An arginine stands on one of the helices of our target, a YCII-related domain-containing protein from Novosphingobium sp. Gsoil 351. Its long side chain can offer a binder a positive charge, hydrogen bonds and a surface to lean on. We approach it with a helical minibinder of 71 residues.

Target: MIPSRQRKIGMKYFFVQGEYSIPFTELTKLSDLVAEHRAYVQQAYDDGHYLLSGPEVPADTGVVIARAPSRTLLNELMEREPFVRDGKVRISRVVEFVPARHRPQIEDWVVG

Starting binder: PTADEEVEELARRYLWAPPDVPEALLRRAQRVAERAAREGESEEAREIARRLLDYFERDQREAERRRAEAN

Predicted complex (target, then binder):
Amino acid sequence: MIPSRQRKIGMKYFFVQGEYSIPFTELTKLSDLVAEHRAYVQQAYDDGHYLLSGPEVPADTGVVIARAPSRTLLNELMEREPFVRDGKVRISRVVEFVPARHRPQIEDWVVG
Amino acid sequence: PTADEEVEELARRYLWAPPDVPEALLRRAQRVAERAAREGESEEAREIARRLLDYFERDQREAERRRAEAN
């Protein structure tokens, strides 16, 4: 029998993809929202949720490699993202995966 | 590629998130945006370029503040 402690939290890992709900050029005009989005992304890295992110090529959407204790918590994080919160971007795909192999340089993020 | 095309690609890449790239690459991006602000054929490209320059300056100040706080 394996002992279980409620304070122990397993991390789950996700590829997340977004999709614009308004034209890119209209979104660029919302300067305060863009600034809020940029701050949110920095906080997500600082909090350890994001490992890697960037725009698709050639597509205009972005992708993120993220972690959270559950899919439910991941969804809550995404709903608070300012572009998603305000309906400018929708989450078009979430894929949970197991990081079975990784480069040593990111070990702290993967196991920590 | 034209100045307009370069700055539009730069915006798609960096407008939404501060770049975490070596300073030399950031200065290269700044020069692309500066060129488009002066020489962009469309007013839209020139305006995007000016917004990118503002964000790059904010990004640099934020990065320096964060490094100072980490000491």

That arginine is R38. At the start, it hydrogen-bonds to the backbone of the binder's Y14 and L15 and forms a salt bridge with the binder's D59. Nearby, the binder's first helix covers a hydrophobic patch that includes the target's F24 and V34.

Every structure and binding verdict here is computed rather than measured. Each design changes the binder and is compared with the parent, the best design so far.

## Design 1: P18→T/D59→H

There is reason to expect that P18→T/D59→H weakens binding. In the parent, loop residue P18 rests against the target's R38 while D59, in the third helix, pairs with its charge. The variant cannot be placed on the target reliably. Losing either proline's rigidity or aspartate's charge could be responsible.

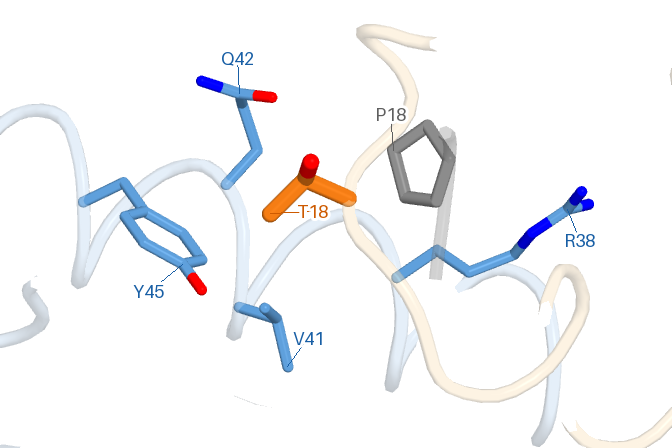
P18→T near the target's R38, V41, Q42 and Y45, with the old side chain in gray, the new one in orange and target residues in blue. In every panel, a dashed line is a polar contact in that particular model; the text follows the consensus of the predictions, so the two can differ.

## Design 2: A11→H

If A11→H is made, predicted binding is comparable. This first-helix position keeps touching the target's F24, and histidine also reaches the target's T28 with a hydrogen bond. Other contacts come and go, with no clear net benefit, so alanine stays.

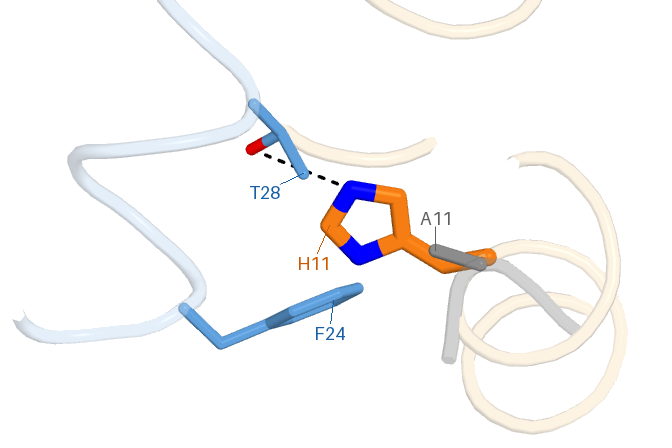
A11→H beside the target's F24 and T28.

## Design 3: W16→F

With W16→F, predicted binding goes up sharply. Tryptophan, in the first helix, hydrogen-bonds to the target's Y20 and lies among its F24, L27, V34 and F83. Phenylalanine settles somewhere else, against the target's strand at S53, G54 and P55. Meanwhile, the binder's P18 gains a backbone hydrogen bond to R38, and its E44 and I48 reach the target's T25.

The smaller ring seems to permit a better seating of the whole binder, and glycine, having no side chain, lets a flat ring come close. This design becomes the parent.

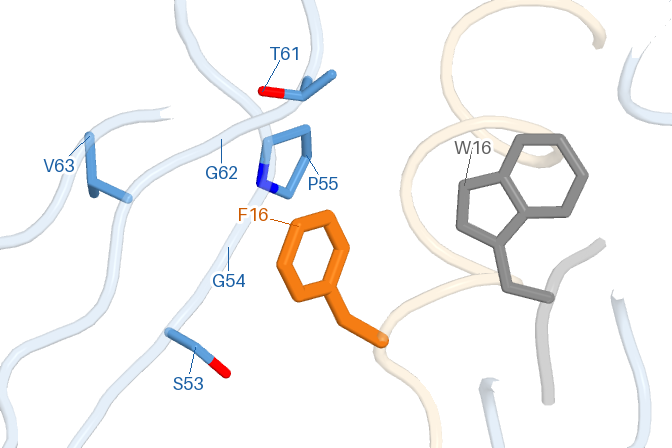
W16→F near the target's S53, G54, P55 and G62, with the old binder laid onto the new pose.

## Design 4: F16→H/R51→M

For F16→H/R51→M, the predicted direction of binding is downward. Histidine still touches the target's G54 and P55 but lets go of S53. Methionine, in the third helix, keeps arginine's contacts with the target's T28 and K29, while the binder's R58 loses its hydrogen bond to the target's S31 backbone. A smaller, more polar ring may cover the strand less well, though either change could be the cause.

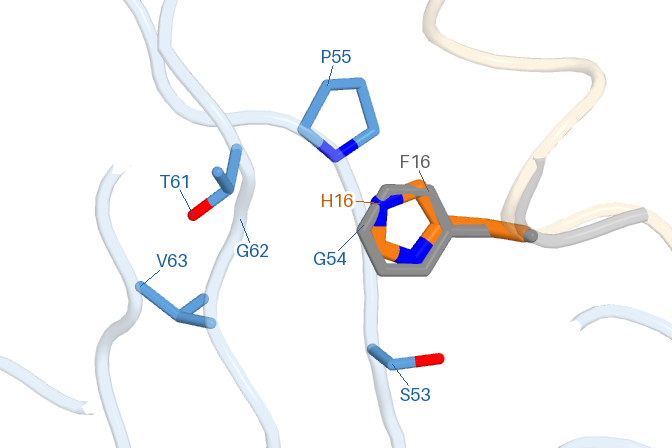
F16→H against the target's strand at S53, G54 and P55.

## Design 5: Y14→R

The predicted effect of Y14→R on binding is strongly unfavorable. In the parent, this first-helix tyrosine lies against the target's R38 and hydrogen-bonds to it through both backbone and side chain. With arginine, no dependable binding arrangement emerges. An aromatic ring is a natural partner for R38, and trading it for another positive charge plausibly spoils that pairing.

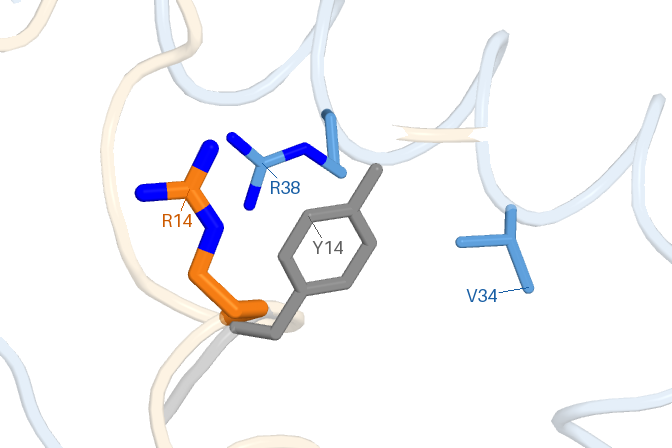
Y14→R beside the target's V34 and R38.

## Design 6: E64→L

Think of E64→L as a major downgrade to predicted binding. Neither residue at this third-helix position makes lasting contact with the target. Even so, the binder's L15, P18 and R58 lose hydrogen bonds to the target's H37, R38 and S31, respectively. The effect looks indirect, and the contacts do not reveal how it arises.

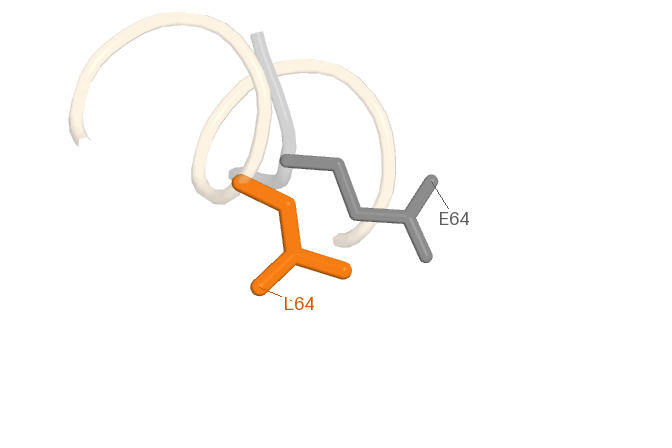
E64→L, with the old binder laid onto the new pose and no target residue close enough to draw.

## Design 7: R51→P

We can expect R51→P to make binding much weaker. Arginine lies along the target's T28 and K29, whereas proline only grazes T28. The binder's I48 picks up the target's F24, but its R13 comes away from P55. Proline is short and lacks the backbone NH that a helix needs, so it probably both reduces contact and distorts the third helix.

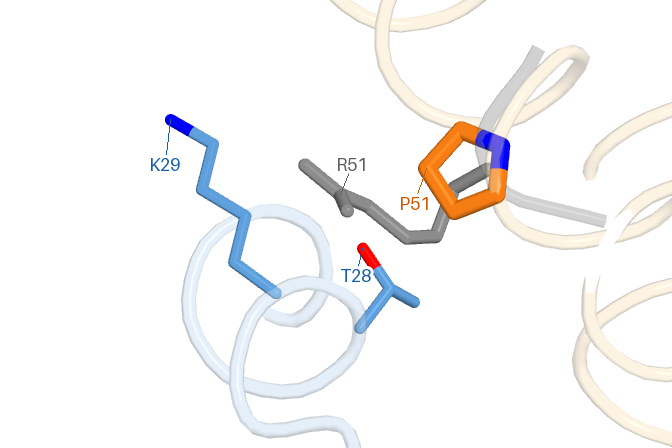
R51→P next to the target's T28 and K29.

## Design 8: P18→E

If P18→E is made, binding is likely to be far poorer. Glutamate might look like a good neighbor for the target's R38, but the parent bonds to R38 through the backbone here, and the variant's placement becomes uncertain. Proline may hold the loop in the shape that bond requires, which would also fit the decline in the design containing P18→T.

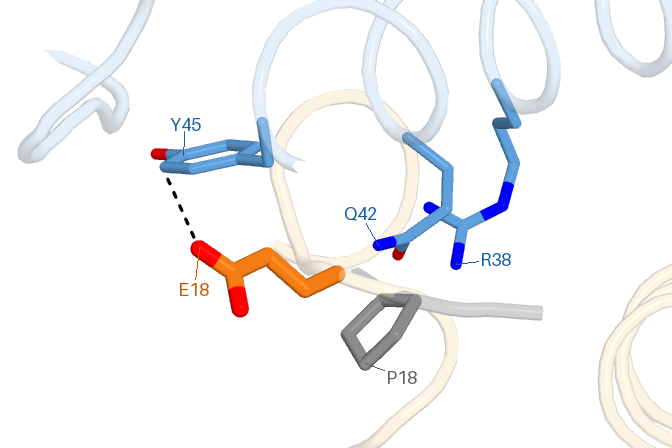
P18→E near the target's R38, Q42 and Y45.

## Design 9: R12→I/R58→I

With R12→I/R58→I, predicted binding drops steeply. In the parent's first helix, R12 touches the target's F24 and A59. In the third, R58 hydrogen-bonds to the target's S31 backbone and forms a salt bridge with its D32. The variant yields no trustworthy model of the complex. Isoleucine has neither arginine's reach nor its polar tip, but we cannot tell which replacement costs more.

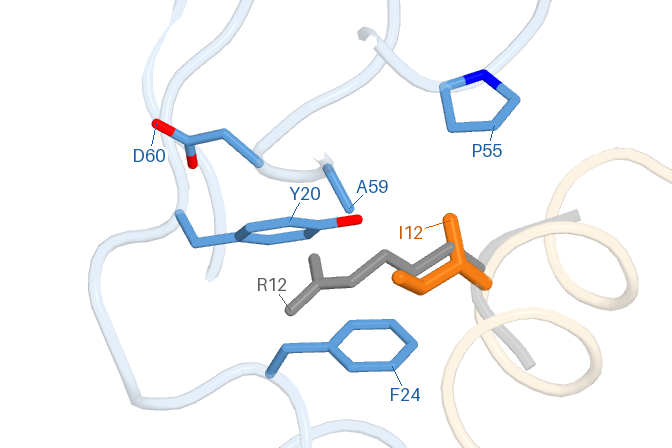
R12→I near the target's Y20, F24, P55, A59 and D60.

## Design 10: Y14→Q

Y14→Q sends predicted binding far downward. Tyrosine's contacts with the target's R38 again give way to an uncertain placement. Glutamine is neutral and can form hydrogen bonds, so charge repulsion alone cannot account for both results at this position. The likelier common cause is the missing aromatic ring.

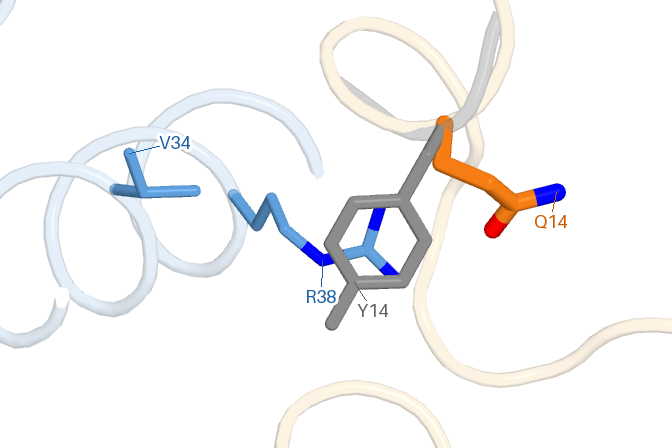
Y14→Q beside the target's V34 and R38.

## Design 11: P19→I

The expected effect of P19→I on binding is favorable. This loop proline touches the target's Q42. Isoleucine keeps that contact, reaches R38 and adds a backbone hydrogen bond to Q42. A larger side chain and a backbone freed from proline's ring may both help the loop meet the target's helix. I19 joins F16 in the new parent.

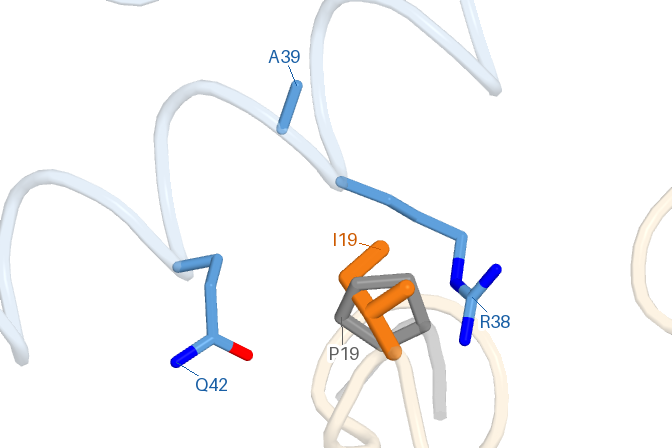
P19→I near the target's R38, A39 and Q42.

## Design 12: R12→V/F16→Y

Consider R12→V/F16→Y a large downgrade to predicted binding. Valine keeps the target's F24 and trades A59 for P55. Tyrosine stays on the strand and even hydrogen-bonds to the target's G62 backbone, but the binder's R13 and I48 lose the target's P55 and T25, respectively. The shortened side chain at 12 or the added hydroxyl at 16 could be at fault. A new hydrogen bond is no guarantee of improvement.

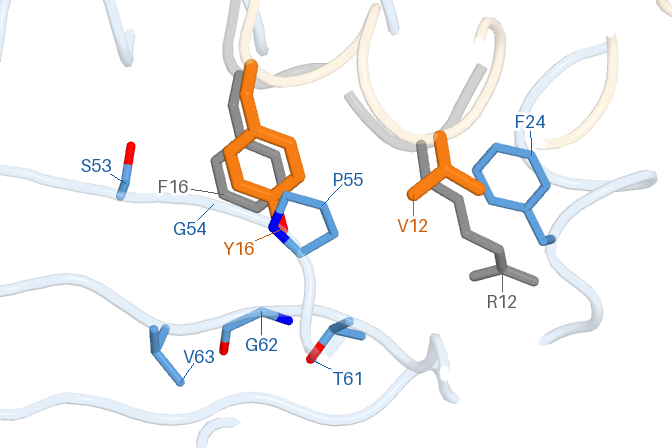
R12→V/F16→Y near the target's F24, S53, G54, P55 and G62.

## Design 13: A11→F

There is reason to expect that A11→F leaves binding neither stronger nor weaker. Like histidine, phenylalanine touches the target's F24 and T28. At the same time, the binder's P18 loses its bond to R38, and its I19 leaves R38 and Q42. Gains and losses may cancel, and the parent keeps its alanine.

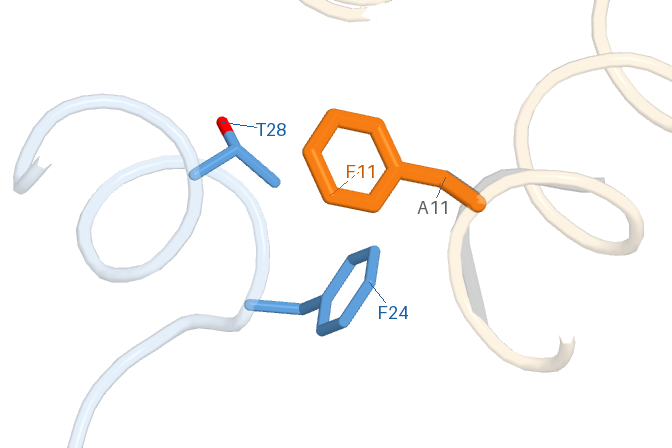
A11→F beside the target's F24 and T28.

## Design 14: I48→L/D54→R

If I48→L/D54→R is made, binding is likely to be better. Both positions are in the third helix. Leucine touches the target's T28 where isoleucine touched T25, and position 54 has no persistent target contact before or after. The binder's E44 gains a hydrogen bond to T25 and its R58 reaches the target's A35, although I19 loses its hold on R38 and Q42.

Leucine and arginine both favor helices more than the residues they replace, so a steadier helix is one possible explanation. Neither change can be credited alone, and both pass into the new parent.

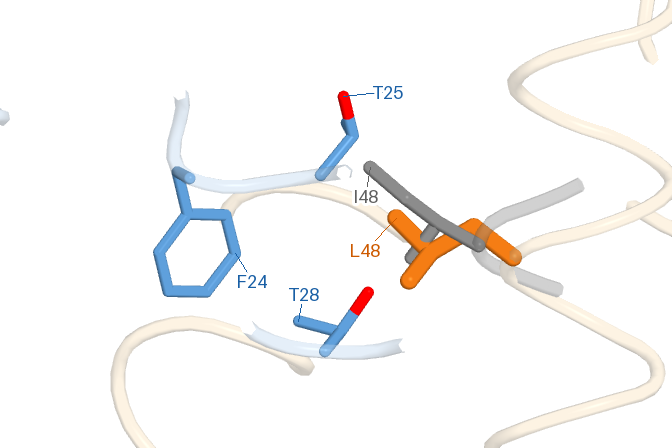
I48→L near the target's F24, T25 and T28.

## Design 15: R51→M

With R51→M alone, predicted binding falls a long way. In this parent, arginine hydrogen-bonds to the target's T28 and lies along T28 and K29. Methionine instead meets the target's S31 and V34 as the binder shifts, and the binder's Y14 loses side-chain contact with R38.

Arginine's length and polar tip may help fix the binder's position. Methionine could therefore have contributed to the decline in F16→H/R51→M, though that design had a different parent.

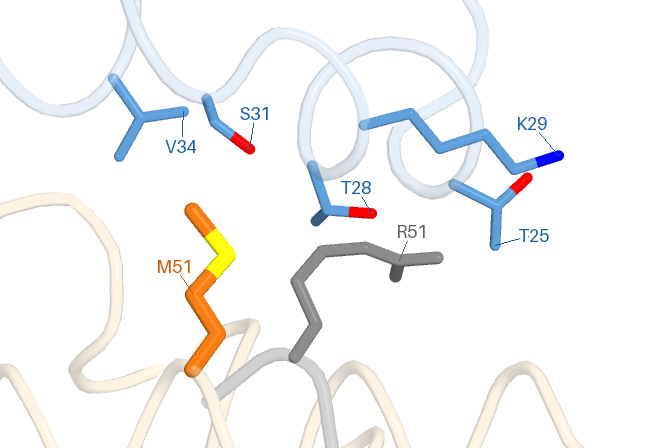
R51→M near the target's T28, K29, S31 and V34.

## Design 16: Y55→T

Y55→T has a strongly unfavorable predicted effect on binding. From the third helix, tyrosine covers the target's S31 and V34 and hydrogen-bonds to its T28 backbone. Threonine touches R38 instead, and the binder's Y14, L15 and F16 all lose contacts. It has a hydroxyl too, but probably lacks the reach and broad surface needed to brace this part of the interface.

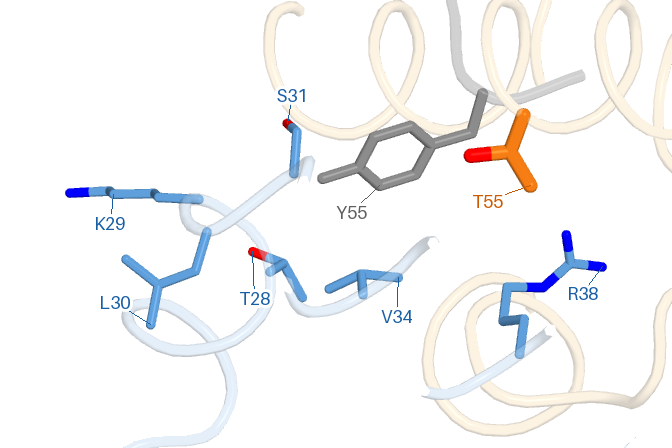
Y55→T near the target's T28, S31, V34 and R38.

## Design 17: E8→F

Think of E8→F as neutral for predicted binding. Glutamate, early in the first helix, just brushes the target's F24, while phenylalanine rests against its T25. This position seems too peripheral for added hydrophobic surface to matter much, and the parent stands.

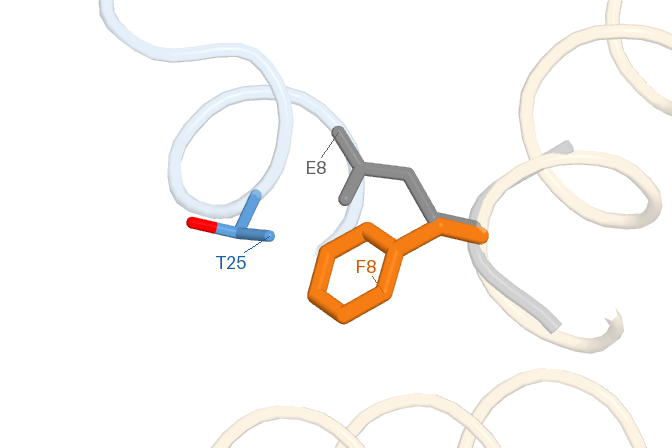
E8→F beside the target's T25.

## What this target wants

The best design overall is design 14, which carries W16→F/P19→I/I48→L/D54→R. It is predicted to bind far better than the start, with a confidently modelled interface.

Final binder: PTADEEVEELARRYLFAPIDVPEALLRRAQRVAERAAREGESEEARELARRLLRYFERDQREAERRRAEAN

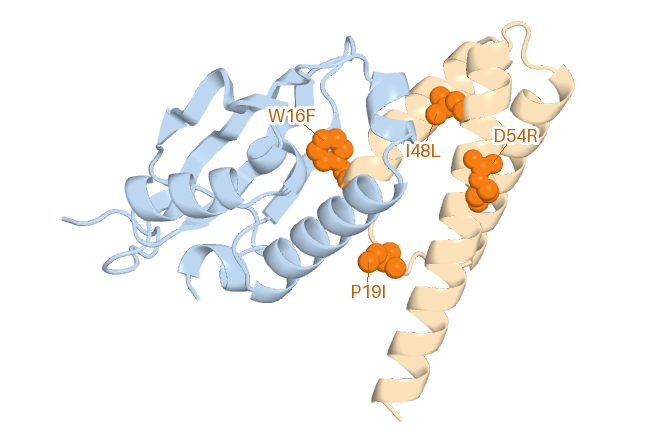
The final complex, with the target in pale blue, the binder in pale orange and the side chains that differ from the start as orange spheres.

Around the target's R38, the predictions favor an aromatic residue at binder position 14, proline at 18 and a loop that offers backbone hydrogen bonds, with the binder's D59 supplying a salt bridge. Isoleucine at 19 helps when introduced, though its contacts do not persist.

On the target's S53 to P55 strand, they favor phenylalanine at binder position 16, with neighboring L15 filling the hydrophobic patch of the target's Y20, F24 and F83. Along the target's T28 to V34 stretch, they favor long side chains with polar tips, namely the binder's R51 and Y55. The paired L48 and R54 are also preferred. Binder arginines 12 and 58 look worth keeping, although each is only tested alongside another change.

The predictions discourage tryptophan at binder position 16, proline at 51, leucine at 64, and swapping Y14, R51 or Y55 for residues that mimic only part of their chemistry. Extra bulk at binder positions 8 and 11 is tolerated but brings no clear predicted gain.